User: The target is a thioesterase domain-containing protein from Alphaproteobacteria: MAGDWSLQPGNVPWGNRLGLELVSVGGGLSSLRLGWRQELADEEETLATGVLTSLIDQACGVAVMSRLGRRLAISTLNLKVDHLRSAEARCSATAWAHCYDAIEHRAFVRTEVWDTDPSRLIATSQGVFSINRAVGR

The starting minibinder has 75 residues: SNGLMAYYKRVGDTLHVFLFYKGEFYELDVDVSSLDPEEDEEELEAFEDRIYDKALEMLEKGEDPEALSKTISPN

This is the structural model for those sequences.
């Protein structure tokens, strides 16, 4: 079953900003944080799985940008997310992403996600992205 | 360097734009439903360039480029 990637929790609209905070970026690495808010949470007051997937996807894009150039147009070819455990209620989430290789027109990224302690992960992922345009050399 | 980094990702009729400038992260969504994803590739690229140029101009003036989501559109 292709169910390793998270289901969207109903209606997390792409037109609404998630309120992402950039923690760090550079050298093919990125770290983004998403603050907990009621509208992003499920009935257990934990950040919804689809919201975490959005955090992951955007952390990947920023990591690719930090590896390849100042302007970058990409498409997600695939993103496999392993949800290891539930986030704690009312906790923010942090994603760390590493674009570890870029071959031809594809970029390869892995992520780790945690809520309070980076040694206790709530999700990991592996993604492949098409590089549609990169402004650099 | 001008210090503006940009990342674009089209999902359906929405172009997600992420900007990083002088330690600050900006994000905006722009409607691109008027551009056919298969036939209007060059037009999308030109639009992305216009977004970049306008955002940089705004940032250099101390304005918030996230406002572009309401005012900028493809030709």
């Amino acid at each position: 079953m292709a169910g390793d990637w998270s289901l969207q929790p109903g209606n997390v609209p792409w037109g609404n900003r998630l309120g992402l905070e950039l923690v760090s970026v550079g050298g093919g690495l990125s770290s983004l944080r998403l603050g907990w808010r009621q509208e992003l949470a499920d009935e257990e007051e934990t950040l919804a799985t689809g919201v975490l997937t959005s955090l992951i996807d955007q952390a990947c894009g920023v990591a690719v940008m930090s590896r390849l150039g100042r302007r970058l147009a990409i498409s997600t070819l695939n993103l496999k997310v392993d949800h290891l455990r539930s986030a704690e209620a009312r906790c923010s989430a942090t994603a760390w992403a590493h674009c570890y290789d870029a071959i031809e027109h594809r970029a390869f990224v892995r992520t780790e996600v945690w809520d309070t302690d980076p040694s206790r992960l709530i999700a990991t992922s592996q993604g492949v992205f098409s590089i549609n345009r990169a402004v650099g050399r | 360097s001008n210090g503006l980094m940009a990342y674009y990702k089209r999902v359906g009729d929405t172009l997600h734009v992420f900007l990083f400038y002088k330690g600050e992260f900006y994000e905006l969504d722009v409607d691109v439903s008027s551009l056919d994803p298969e036939e209007d590739e060059e037009e999308l690229e030109a639009f992305e360039d216009r977004i970049y140029d306008k955002a940089l101009e705004m940032l250099e003036k101390g304005e918030d480029p996230e406002a572009l989501s309401k005012t900028i559109s493809p030709n």

Where do they meet?

Advisor: The binder's first strand pairs with the target strand around Leu72 and Ile74. Its sheet covers target Leu20, Leu22 and a helix bearing Gln58, Gly61 and Met65, while its first helix faces target Arg71 and Arg133. All structures and outcomes here come from computation, not measurement. Each design alters the best one so far, called the parent sequence.

User: What happens with arginine in place of Lys9?

Advisor: Predicted affinity falls. In the first strand, Lys9 forms a salt bridge with target Asp57 and a hydrogen bond to target Thr76. Arginine keeps the charge, so its broader tip may be the problem, but its placement is uncertain. Lysine stays.

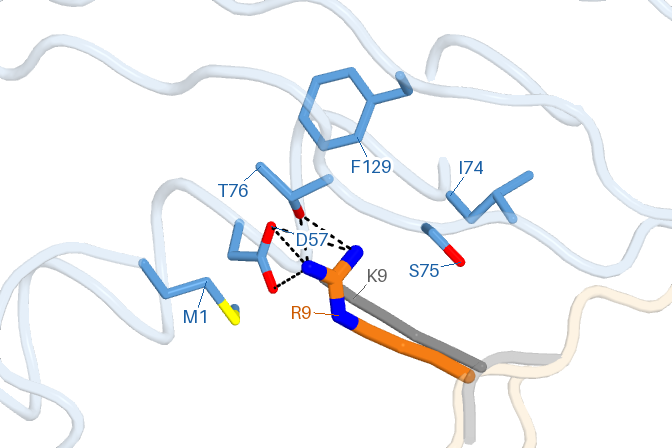
Arginine (orange, new) in place of Lys9 (gray, old), with target residues in blue, including Asp57, Ile74 and Thr76. Dashes in these pictures mark polar contacts in a single prediction; the text counts only contacts that most of the models share.

User: And aspartate in place of Glu45?

Advisor: Computed binding goes down, so the parent sequence stands. Glu45 lies against target Arg133 from the first helix. A shorter acid may reach that arginine less easily, though the design has no reliable structure to confirm it.

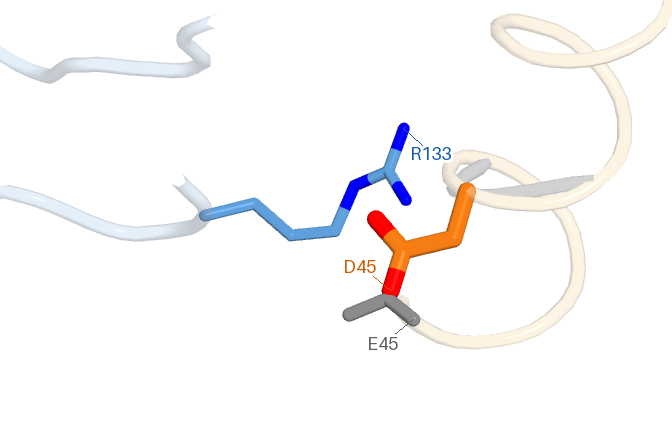
Aspartate in place of Glu45, overlaid on the parent's pose beside target Arg133.

User: What about tryptophan in place of Asp49?

Advisor: This replacement is predicted to be harmful and is dropped. Asp49, on the same helix, makes salt bridges to target Arg71 and Arg133. Where tryptophan would sit is unclear, but a neutral ring cannot supply those charge pairs.

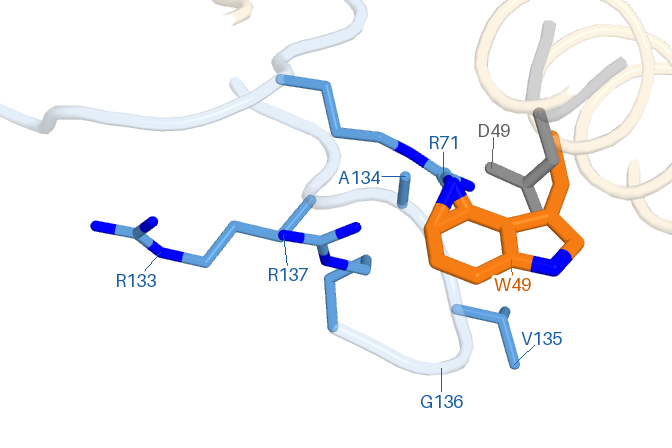
Tryptophan in place of Asp49, with target Arg71 and Arg133 through Arg137.

User: How does tyrosine in place of Glu48 fare?

Advisor: The modelled interaction gets weaker. This helix position also forms a salt bridge with target Arg133, and losing it is a plausible cause, although the new arrangement is uncertain. Glu48 remains.

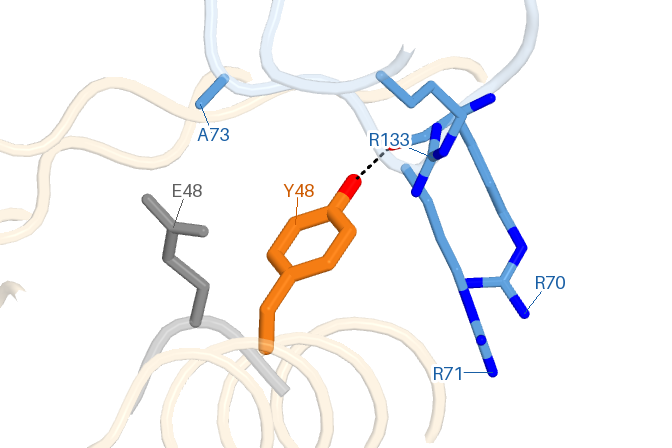
Tyrosine in place of Glu48, near target Arg70, Arg71, Ala73 and Arg133.

User: What does aspartate in place of Tyr7 do?

Advisor: Predicted affinity falls sharply, and the parent sequence is kept. From the first strand, Tyr7 rests against target Gly61, Met65 and Ile74. The design cannot be positioned with confidence, but burying a charge on such a nonpolar surface would probably be costly.

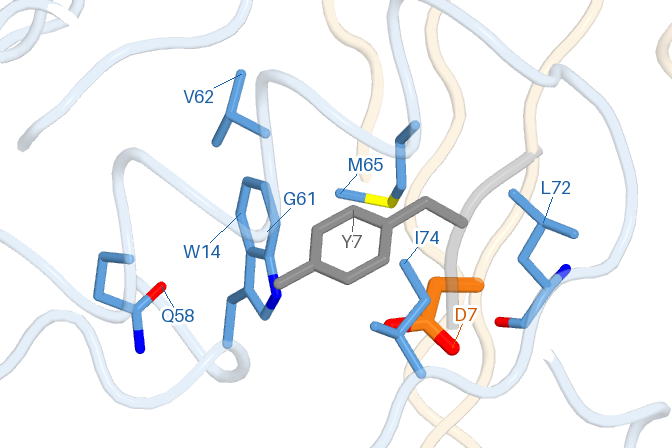
Aspartate in place of Tyr7, with target residues including Gly61, Met65 and Ile74.

User: And isoleucine in place of Phe20?

Advisor: Computed binding goes up, making this the parent sequence. Phe20, in the second strand, touches target Leu22 and Val25. Isoleucine keeps the first contact and trades the second for target Val62, while binder Tyr7 gains a hydrogen bond to target Gln58. The smaller, branched side chain may let the sheet settle better against the target helix.

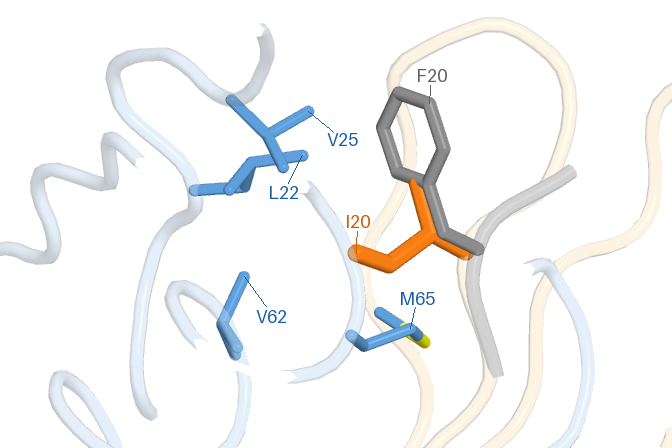
Isoleucine in place of Phe20, among target Leu22, Val25, Val62 and Met65.

User: What comes of leucine in place of Phe25?

Advisor: It is predicted to be beneficial and is carried forward. In the parent, this third-strand ring contacts target Leu20, Leu22, Leu32 and Val62. Leucine retains only Leu20 and Leu32, but binder Glu27 gains a hydrogen bond to the backbone of target Gly19. Less bulk may allow a better fit against that loop, even with fewer nonpolar contacts.

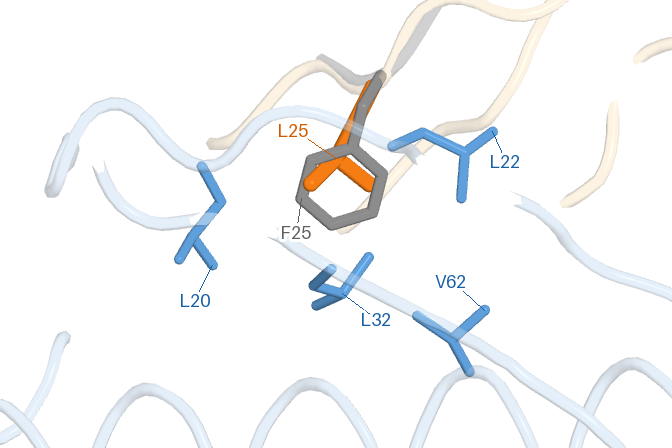
Leucine in place of Phe25, with target Leu20, Leu22, Leu32 and Val62.

User: How about alanine in place of Tyr7?

Advisor: Predicted affinity is about the same, so tyrosine stays. Tyr7 now hydrogen-bonds to target Gln58 and touches target Gly61, Val62, Met65, Leu72 and Ile74. Alanine reaches only Met65, and binder Ile20 loses target Val62. The contacts do not explain why so much can be lost at so little cost.

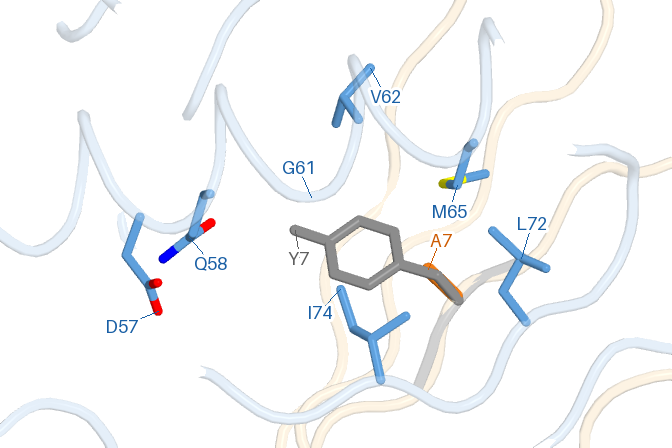
Alanine in place of Tyr7, with target residues including Gln58, Val62 and Met65.

User: And phenylalanine in place of Tyr8?

Advisor: The replacement is predicted to be neutral and is not adopted. Both residues make first-strand backbone hydrogen bonds with target Leu72 and Ile74 and touch target Ala73; phenylalanine also meets target Arg71. The hydroxyl seems dispensable, as expected when strands pair through their backbones.

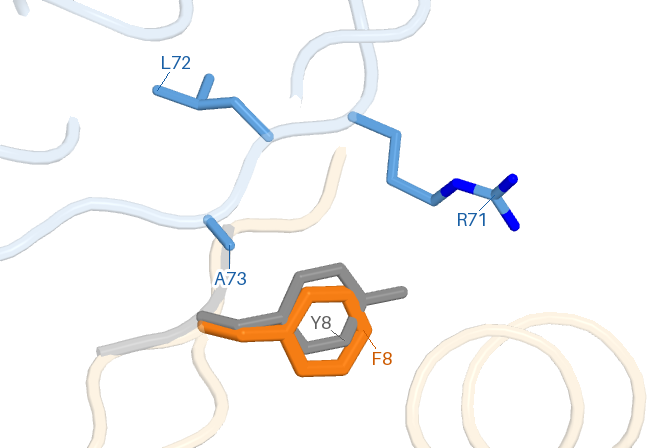
Phenylalanine in place of Tyr8, alongside target Arg71, Leu72 and Ala73.

User: What happens with tryptophan in place of Ala6?

Advisor: The modelled interaction gets much weaker, so alanine remains. This first-strand position keeps its backbone hydrogen bonds to target Arg70 and Leu72, and tryptophan adds contact with target Arg71. Those contacts do not account for the loss, though the large ring may strain the fit beside the paired strands.

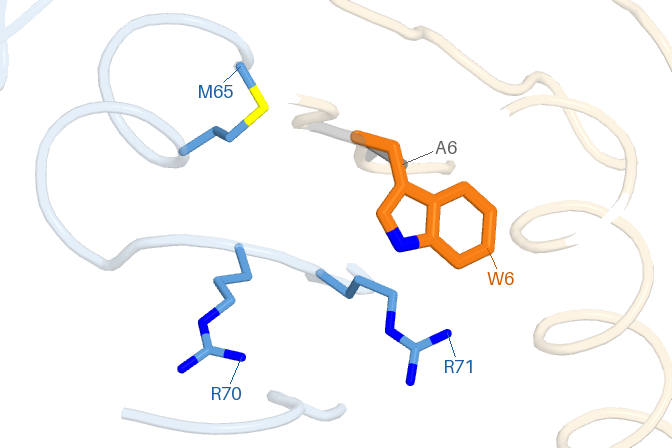
Tryptophan in place of Ala6, near target Met65, Arg70 and Arg71.

User: What about methionine in place of Leu28?

Advisor: Predicted affinity rises, and Met28 joins the parent sequence. Old and new residues alike only graze target Asn16 from the third strand, so the contacts offer no explanation for the gain.

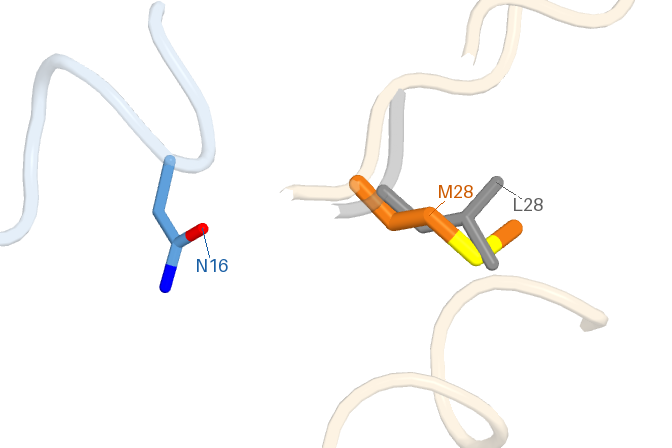
Methionine in place of Leu28, beside target Asn16.

User: And histidine in place of Asp29?

Advisor: Computed binding holds roughly steady. Asp29, also in the third strand, touches target Asn16 and shares a backbone hydrogen bond with it. Histidine loses that bond but lies against target Val12 as well as Asn16, perhaps an even trade. Aspartate is retained.

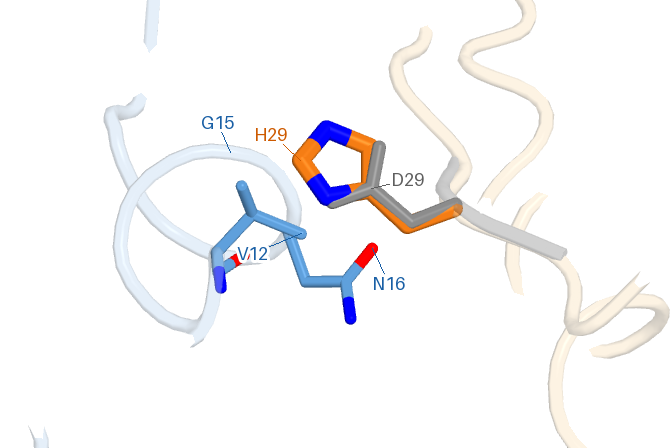
Histidine in place of Asp29, with target Val12, Gly15 and Asn16.

User: How does lysine in place of Glu48 fare?

Advisor: It is predicted to be strongly deleterious and is left out. The acid that pairs with target Arg133 becomes a positive charge. No dependable structure emerges, but repulsion would explain why reversing the charge seems costlier than removing it with tyrosine.

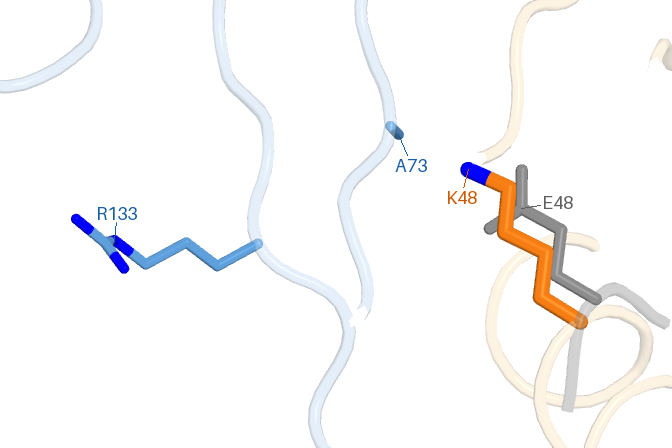
Lysine in place of Glu48, near target Ala73 and Arg133.

User: What does phenylalanine in place of Tyr7 do?

Advisor: The modelled interaction hardly changes, and the parent sequence stands. The ring keeps its contacts with target Gly61, Val62, Met65, Leu72 and Ile74 while losing the hydrogen bonds to target Gln58. As with alanine, this suggests that those bonds bring little net benefit.

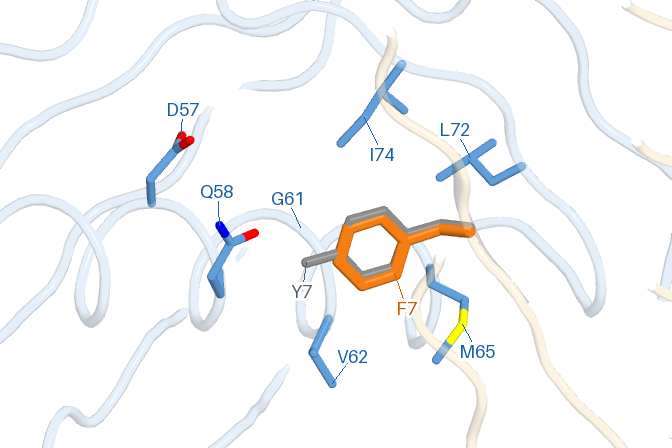
Phenylalanine in place of Tyr7, with target residues including Gln58, Met65 and Leu72.

User: And glutamine in place of Tyr52?

Advisor: Computed binding goes down steeply, so tyrosine is kept. Both residues touch target Arg71 from the first helix, and contact alone does not explain the difference. An aromatic face may support the arginine, or the binder's own fold, in a way that a flexible amide cannot.

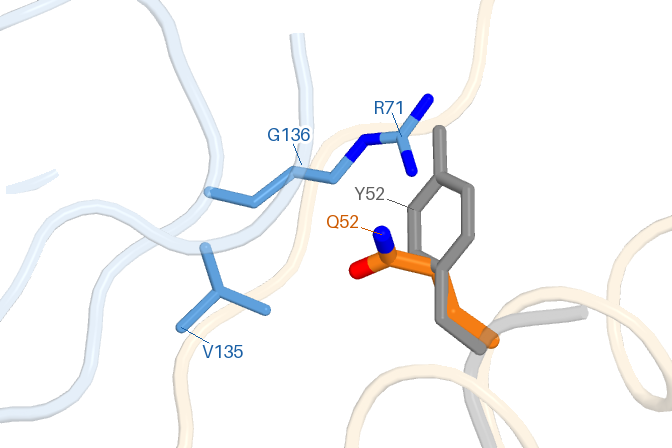
Glutamine in place of Tyr52, with target Arg71, Val135 and Gly136.

User: What about tyrosine in place of Phe18?

Advisor: It is predicted to be harmless but brings no clear gain, so Phe18 stays. The second-strand ring still lies against target Gln58 and now hydrogen-bonds to it, while binder Glu45 gains a salt bridge with target Arg133. These polar bonds may only repay the cost of displacing water.

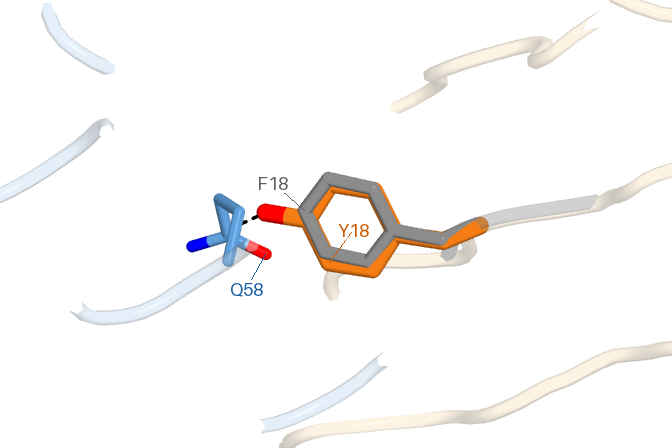
Tyrosine in place of Phe18, beside target Gln58.

User: How about leucine in place of Tyr7?

Advisor: The modelled interaction gets stronger, and leucine is adopted. It keeps tyrosine's contacts with target Gly61, Val62, Met65, Leu72 and Ile74 without the hydrogen bonds to target Gln58; binder Ile20 loses target Val62. Since alanine and phenylalanine are neutral and aspartate is very harmful in the predictions, the patch seems to accept various nonpolar shapes, with leucine perhaps filling it most comfortably.

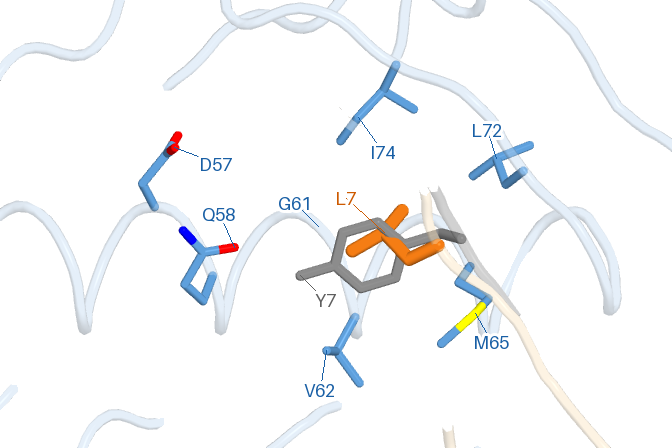
Leucine in place of Tyr7, with target residues including Gly61, Val62, Met65, Leu72 and Ile74.

User: Which design is best overall?

Advisor: The one with leucine in place of Tyr7, isoleucine in place of Phe20, leucine in place of Phe25 and methionine in place of Leu28. Its computed binding is far better than the start's, and its interface is predicted with confidence.

Its sequence is: SNGLMALYKRVGDTLHVFLIYKGELYEMDVDVSSLDPEEDEEELEAFEDRIYDKALEMLEKGEDPEALSKTISPN

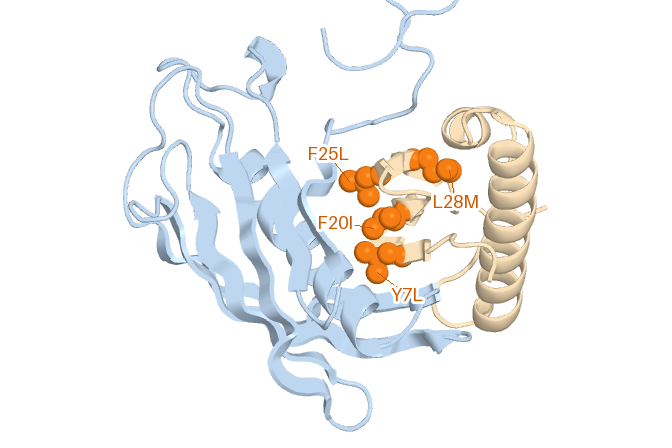
The final complex, with the target pale blue, the binder pale orange and side chains that differ from the start as orange spheres.

User: So what does this target want from a binder?

Advisor: The predictions favor a strand whose backbone, at positions 6 and 8, pairs with target Arg70, Leu72 and Ile74. On the nonpolar surface nearby, they prefer medium-sized aliphatic side chains to the starting rings: binder Leu7 against target Val62, Met65 and Ile74, binder Ile20 against target Leu22 and Met65, and binder Leu25 against target Leu20. Methionine is favored at position 28, for unclear reasons.

Around this core, they favor complementary charges: binder Lys9 for target Asp57, and binder Glu45, Glu48 and Asp49 for the patch formed by target Arg71 and Arg133, with the ring of binder Tyr52 alongside. Binder Glu27 also hydrogen-bonds to the target backbone from Leu18 to Leu20, though no design tests it.

The largest predicted losses come from an acid at position 7, tryptophan at 6, a positive charge at 48 and glutamine at 52. The predictions also argue against arginine at 9, a shorter acid at 45, and aromatic rings in place of the acids at 48 and 49.